# Shaping a nanobody against a streptococcal XRE family regulator

An aspartate on one strand of the target, an XRE family transcriptional regulator from Streptococcus, is caught between an arginine and a lysine of the starting nanobody. Nearby lies a hydrophobic patch formed by that strand and a helix. Nothing here is measured: the structures and the effects on binding are all computed predictions.

Target sequence: MIEVLSKQEILNLLTNNSRYQISKVTGISEQTLSNYVKGRTDVGNMSYNNAIKLTQYAKENEVETMKHTEQEILDIIKNMELEPDMIDIWEDKDGDIVIAGRGENPNNLRGQEMQYIGFVDNGDVTFE

Starting nanobody: QVQLVESGGGLVQPGGSLRLSCAASGIILSYYIVGWYRQAPGKQRELVARSYSDSILRYADSVKGRFTISRDNDKSTVYLQMNSLKPEDTAVYYCNIKLLWPAEPGPDESWGQGTQVTVSS

Modelled complex:
């Protein structure tokens, strides 16, 4: 279930971020984005598809600032003095990672809804 | 019993520095994601910084280059070095821990009670 950004949230996104990068990722032209920012076109008249694309961009950028590279995952595991093998990677409701042993479901340990997102075998990280 | 105790807050002039500390007793800190959050009057609590390990750190855009999160796992202590402070940094700052490795005993998440930071000329 995706909740579309409000008009003001969209304006903040377009004002506070690179419209070139937003255009590149979403496919919405820079001129169209500029028209919203400058008030030439009312954001409230934006197509549903464009509102969804901007909402997903905003969500992905927030998630991407919290995302970890494969090497970062290995470094985190090493910092806990664990072997990087037979490990599953989970994500909690807030988007934070949780590291568990293969076959362990952290939802059974902690009573939370966590999402499986990948694994580590023999020093190799795979995101699914 | 897990307890998080923040200290180091206070009144400081713009451009000044403060160092916040969070003593986290009753846990093995290396098994936790640690972080600092802040809440200004009338605003939602917001993330300031997170530490997933000694070297894997994340910062809010508003504090990058000015604030540094660090930790000392042996002393079970989390730090936030705040430099070049601005009036908009005025808030109550909260220490947070979140369990990274749930096979170990301990709370899923815990919060300190907060320490006030006021930046005013």

Numbering runs sequentially along each chain, with no antibody scheme. The aspartate is target Asp96, paired with binder Arg50 and Lys98. The binder's CDR2 lies along the helix bearing target Glu72 and Ile76, while CDR3 reaches target Met80, Ile99 and Arg110. Each trial modifies the parent sequence, meaning the best design so far.

## Trial 1: S30N and L99P

Introduced into this binder, S30N and L99P improve predicted binding. In CDR1, Ser30 only grazes target Asn79 and Met80, whereas the longer asparagine hydrogen-bonds to the Asn79 backbone. In CDR3, Pro99 rests against target Arg110 as the leucine did, and binder Pro107 gains a backbone hydrogen bond to that arginine. Either change could be responsible, and both are carried forward.

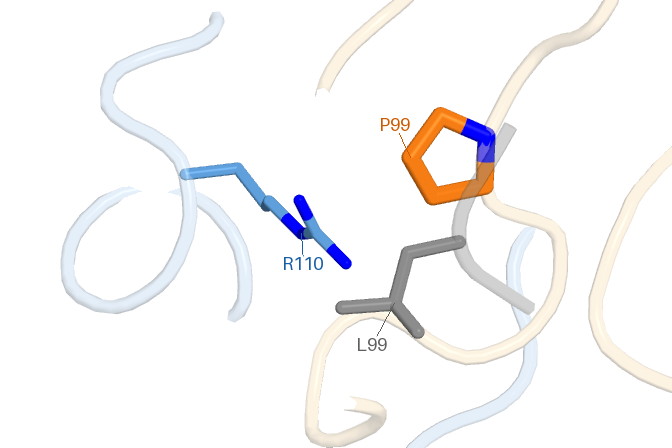
Binder change L99P beside target Arg110, with the old side chain gray, the new one orange and the target blue. Only one of the repeated predictions is pictured each time, with dashes for its possible hydrogen bonds; the text counts only contacts that most of the models share.

## Trial 2: S53R, P99L and P107D

The calculations indicate that S53R, P99L and P107D strongly disfavor complex formation. In the parent, binder Ser53 sits against target Asn79, and both prolines engage target Arg110. Arginine may be too large for the serine's place, but the variant yields no reliable structure to check. The parent sequence stays.

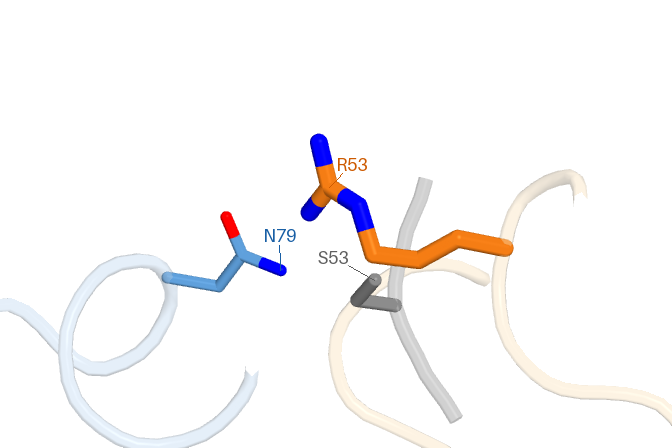
Binder change S53R beside target Asn79.

## Trial 3: N30L, Y31I and Y32W

N30L, Y31I and Y32W remodel CDR1, and predicted affinity falls sharply. Leucine cannot make the side-chain hydrogen bond from binder Asn30 to target Asn79, and isoleucine replaces the ring lying on target Met80. Binder Tyr32 only brushed target Arg110. With no dependable model of the complex, the cause remains uncertain. None is kept.

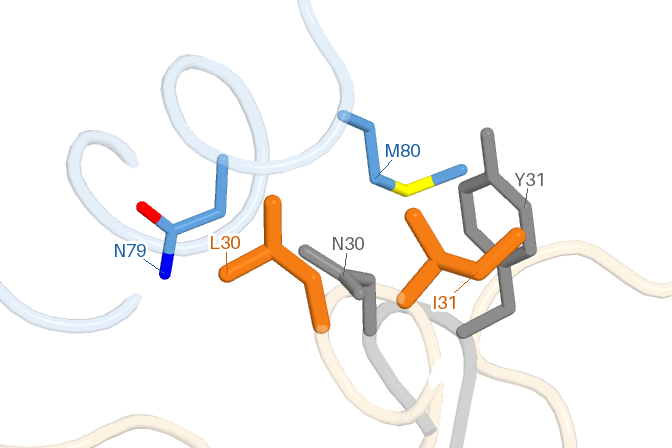
Binder changes N30L and Y31I with target Asn79 and Met80.

## Trial 4: Y52R, R58K and G106V

With Y52R, R58K and G106V, the binder is predicted to rank far below the parent sequence. Binder Tyr52 covered target His68, Ile76 and Ile97; arginine instead pairs with target Glu72. Binder Lys58 keeps none of the arginine's network, including its own bridge to Glu72, and binder Val106 loses glycine's backbone bond to target Arg110. The new salt bridge seems poor compensation, and all three are dropped.

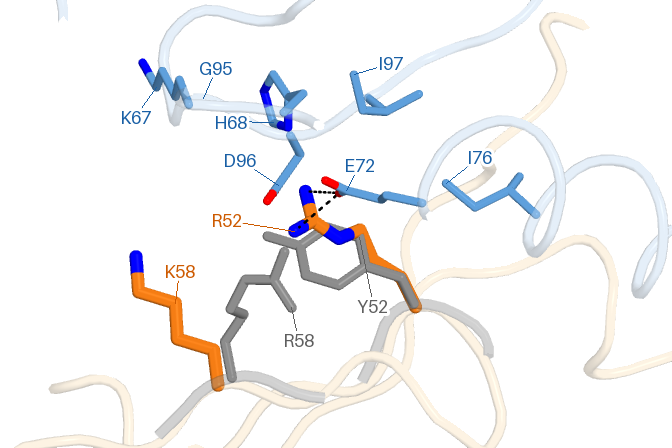
Binder changes Y52R and R58K among target Lys67, His68, Glu72, Ile76, Asp96 and Ile97.

## Trial 5: I56V, P99A and W101R

With I56V, P99A and W101R introduced, computed affinity rises. Binder Val56 still touches target Glu72 and Ile76 but releases Asp75, which now hydrogen-bonds to binder Ser55. Binder Ala99 meets target Leu109 and bonds through its backbone to Arg110, perhaps because proline's constraint is lifted. Binder Arg101 retains only target Met80 from the tryptophan's hydrophobic contacts, while framework Asn73 gains a hydrogen bond to target Asn79. The three changes go forward, their contributions unresolved.

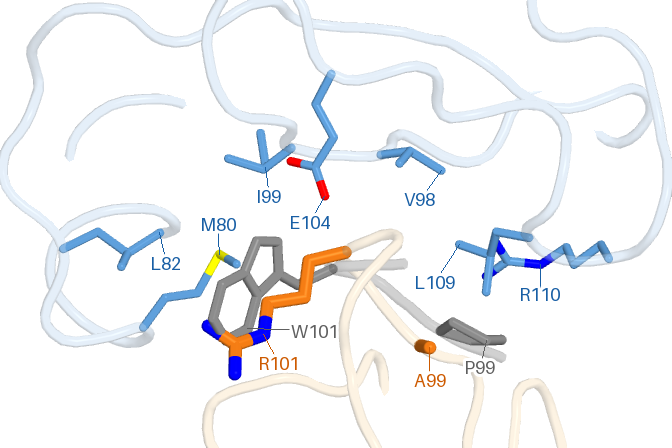
Binder changes W101R and P99A with target Met80, Leu82, Ile99, Leu109 and Arg110.

## Trial 6: V56I, L100I and P102V

The variant carrying V56I, L100I and P102V shows a large predicted loss of affinity. Binder Ile100 keeps the leucine's contacts, but binder Ile56 leaves target Ile76, and binder Val102 trades target Val98 and Glu104 for a backbone bond to Ile99. CDR2 also loses contacts with target His68 and Asp75. These conservative changes appear to disturb the fit widely, and are discarded.

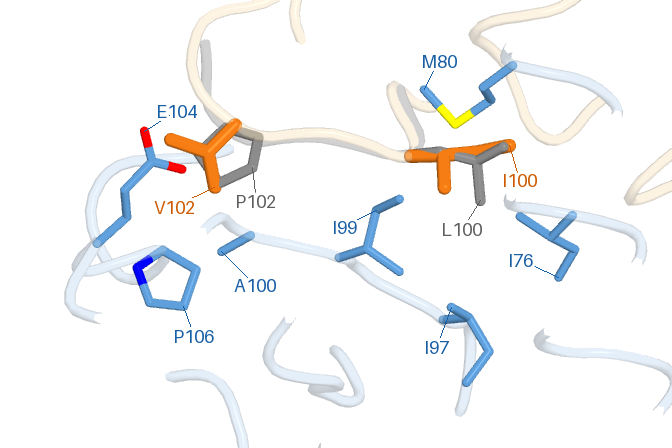
Binder changes P102V and L100I with target Ile76, Met80, Ile99, Ala100, Glu104 and Pro106.

## Trial 7: V56R, L100F and R101M

Placed in the parent sequence, V56R, L100F and R101M severely impair modelled binding. The local contacts do not explain it: binder Arg56 bridges to target Glu72, binder Phe100 keeps the leucine's partners, and binder Met101 adds target Ile99. However, binder positions 52 and 56 both lose target Ile76, and contacts with target His68 disappear, so the added bulk may unseat CDR2. The parent stands.

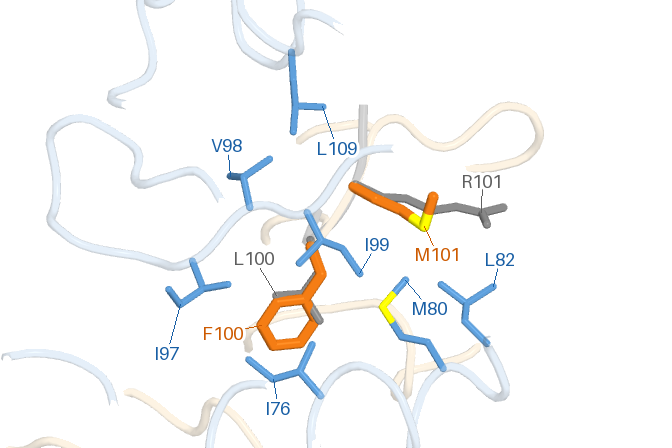
Binder changes L100F and R101M with target Ile76, Met80, Leu82 and Ile99.

## Trial 8: D54G, R58E and L100I

By calculation, D54G, R58E and L100I weigh heavily against complex formation. Binder Arg58 paired with target Glu64 and Glu72, so a glutamate there is plausibly repelled. Binder Gly54 gives up only a faint contact with target Asn79. The nanobody shifts, and although its Ile100 adds packing against target Ile99, its Pro102 leaves target Val98. Nothing is retained.

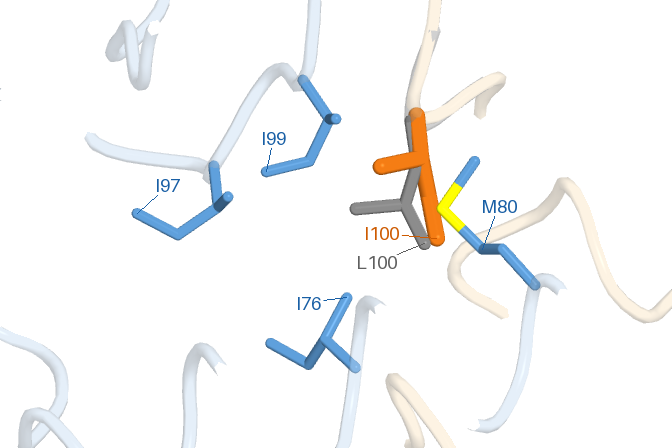
Binder change L100I among target Ile76, Met80, Ile97 and Ile99.

## Trial 9: L57G, L100T and D108S

Modified by L57G, L100T and D108S, the binder drops steeply in expected affinity. Its smaller, polar Thr100 preserves backbone pairing with target Ile99 but no longer covers Ile76 and Met80. Binder Ser108 still holds target Leu109 and Arg110. Glycine may loosen CDR2, since neighbouring Val56 loses both its target partners. Lost hydrophobic packing is a reasonable explanation, and the parent remains.

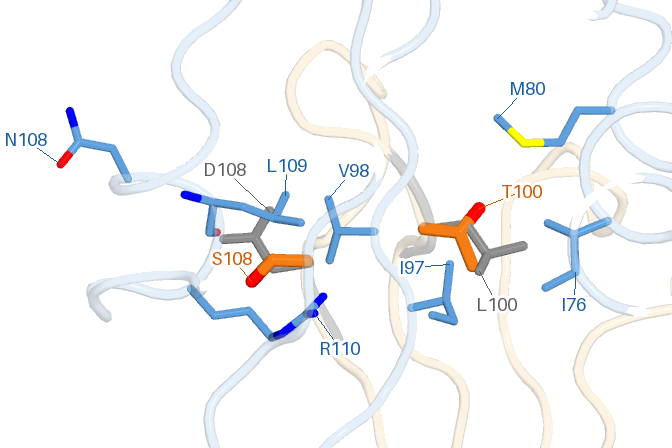
Binder changes L100T and D108S with target Ile76, Met80, Leu109 and Arg110.

## Trial 10: R50F, R58K and A99K

With R50F, R58K and A99K, the design is expected to rank well below the parent sequence. It cannot be placed reliably on the target, so the reasons are inferred. Binder Phe50 cannot form a salt bridge with target Asp96, binder Lys58 offers fewer hydrogen bonds than arginine, and binder Lys99 brings positive charge toward target Arg110. All are set aside.

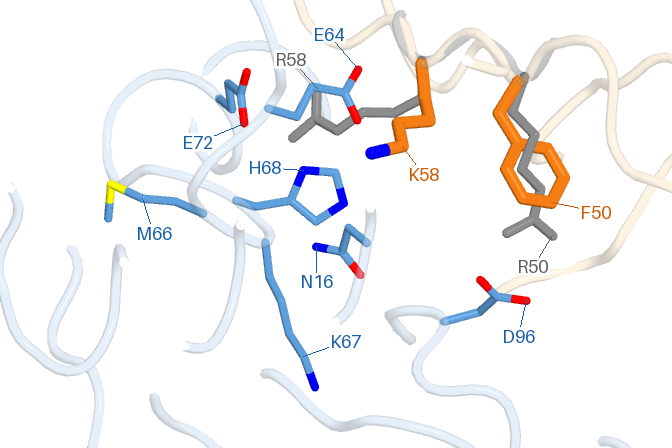
Binder changes R58K and R50F, laid onto the parent's pose, with target Glu64, His68, Glu72 and Asp96.

## Trial 11: R58W, P102W and D108W

Once R58W, P102W and D108W are introduced, predicted affinity falls. The CDR3 tryptophans find plenty of surface, with Trp102 adding target Leu109 and Trp108 reaching target Gln112 and Met114. But binder Trp58 merely leans on target Met66, abandoning the arginine's salt bridges and hydrogen bonds. The new packing apparently does not repay the lost polar contacts, so the parent is kept.

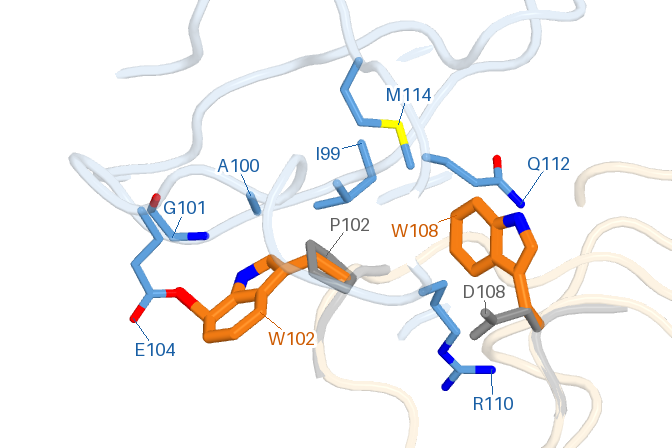
Binder changes P102W and D108W, with the parent laid onto the new pose, near target Ala100, Glu104, Arg110, Gln112 and Met114.

## Trial 12: V56I and A103G

The V56I and A103G variant gives a predicted loss of affinity. Binder Ile56 touches target Glu72 and Ile76 just as valine does, yet the hydrogen bonds from binder Ser55 and Asn73 to target Asp75 and Asn79 vanish. Those bonds arrived alongside valine, which suggests that the smaller residue lets the helix sit closer. Glycine at the peripheral binder position 103 could also slacken CDR3. Neither is adopted.

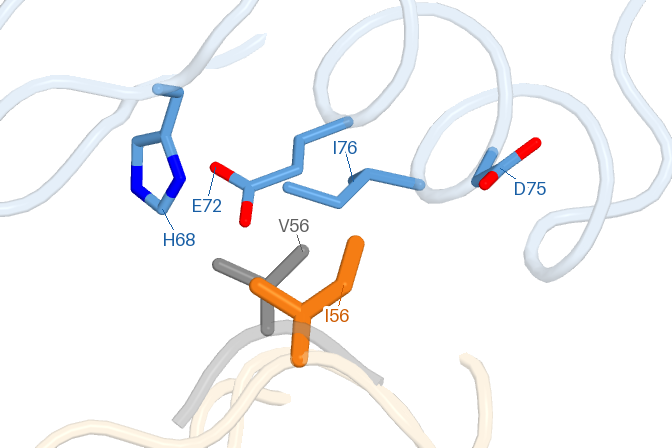
Binder change V56I with target His68, Glu72, Asp75 and Ile76.

## Trial 13: S53R, L57T and R101Y

Brought into this binder, S53R, L57T and R101Y greatly weaken predicted binding. In the parent, binder Ser53 meets target Asn79, binder Leu57 skims target Glu64, and binder Arg101 lies on target Met80. As in the earlier S53R variant, no trustworthy complex emerges. That casts suspicion on crowding at this position without isolating it. The parent is unchanged.

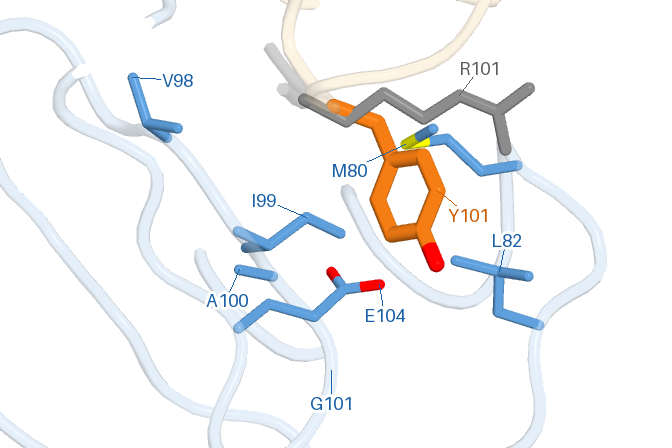
Binder change R101Y near target Met80, Leu82 and Ile99.

## Trial 14: I33R and R50K

The calculations find I33R and R50K roughly neutral toward complex formation. Binder Lys50 preserves the salt bridge to target Asp96, and binder Arg33 adds another, while binder Leu100 loses target Ile76. Perhaps the aspartate already has enough positive partners, or the lost packing offsets the gain. Neither change is carried forward.

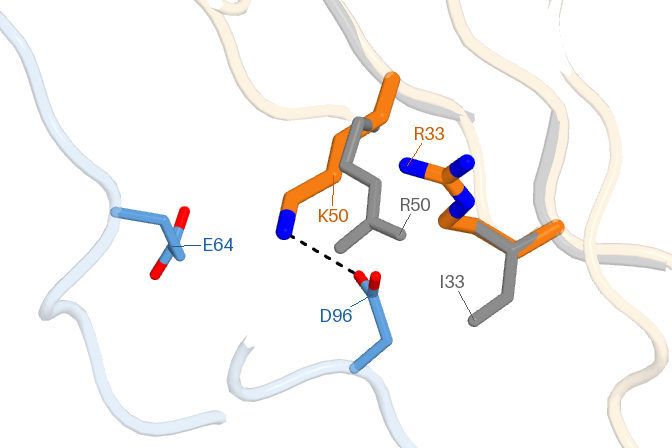
Binder changes R50K and I33R, with the parent laid onto the new pose, near target Glu64 and Asp96.

## Trial 15: Y52F, E104P and P105D

Y52F, E104P and P105D alter CDR2 and CDR3, and modelled affinity rises. Binder Phe52 keeps target His68 and Ile76 and adds Ile97, suggesting that a ring without a hydroxyl suits this patch. Binder positions 104 and 105 make no lasting target contact before or after, though they may shape the loop. CDR1 gives up a backbone bond to target Asn79 and its contact with Met80. All three changes enter the parent sequence, with no separate credit possible.

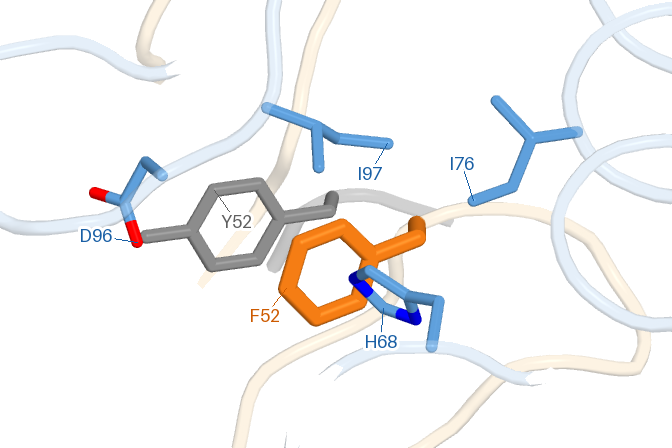
Binder change Y52F among target His68, Ile76, Asp96 and Ile97.

## Trial 16: I33H and P102I

With I33H and P102I, the prediction places the binder far below the parent sequence. Binder His33 gains a hydrogen bond to the backbone of target Ile97, but binder Ile102 loses the proline's contacts with target Val98 and Ala100. Binder Asn73 also lets go of target Asn79, and binder Lys98 stops pressing against target Asp96. Proline's compact ring may fit the strand better, though histidine could share the blame. Both changes are dropped.

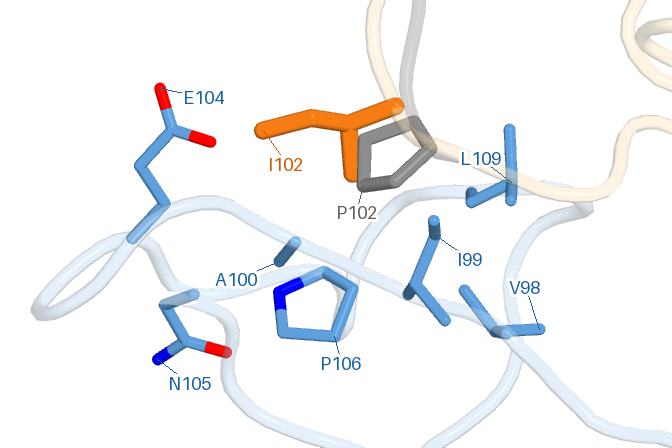
Binder change P102I with target Val98, Ala100, Glu104 and Pro106.

## The resulting design and what the target wants

The best design comes from trial 15 and carries S30N, Y52F, I56V, L99A, W101R, E104P and P105D. It is predicted to bind far better than the starting nanobody, with a confidently modelled interface.

Final sequence: QVQLVESGGGLVQPGGSLRLSCAASGIILNYYIVGWYRQAPGKQRELVARSFSDSVLRYADSVKGRFTISRDNDKSTVYLQMNSLKPEDTAVYYCNIKALRPAPDGPDESWGQGTQVTVSS

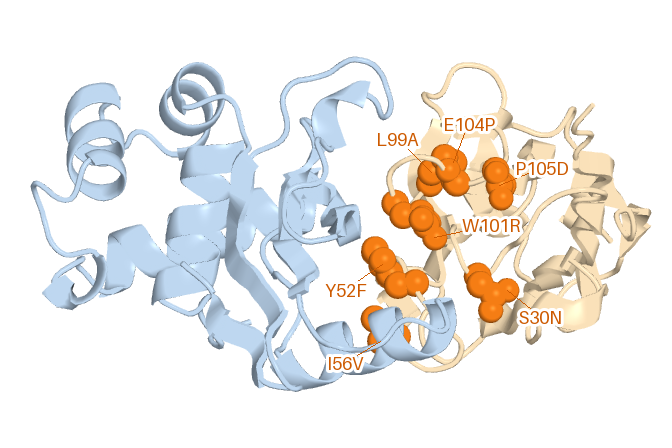
The final complex, with the target pale blue, the binder pale orange and side chains that differ from the start as orange spheres.

The predictions favor a closely fitted hydrophobic centre on the binder: Phe52 and Leu100 over target Ile76 and Ile97, a small Val56 against the helix, and Pro102 on target Val98 and Ala100. Around it they favor positive charge, with binder Arg58 at target Glu72, binder Lys98 among target Asp92, Asp94 and Asp96, and arginine or perhaps lysine at binder position 50. Hydrogen bonds secure the edges, from binder Asn30, Ser55 and Asn73 to the target helix, and from binder Ala99 and Asp108 to target Arg110.

Because the changes come in groups, the cautions are inferences. On the binder, the predictions argue against replacing Arg58, Leu100 or Pro102, placing arginine at position 53, enlarging Val56, or removing the positive charge at position 50.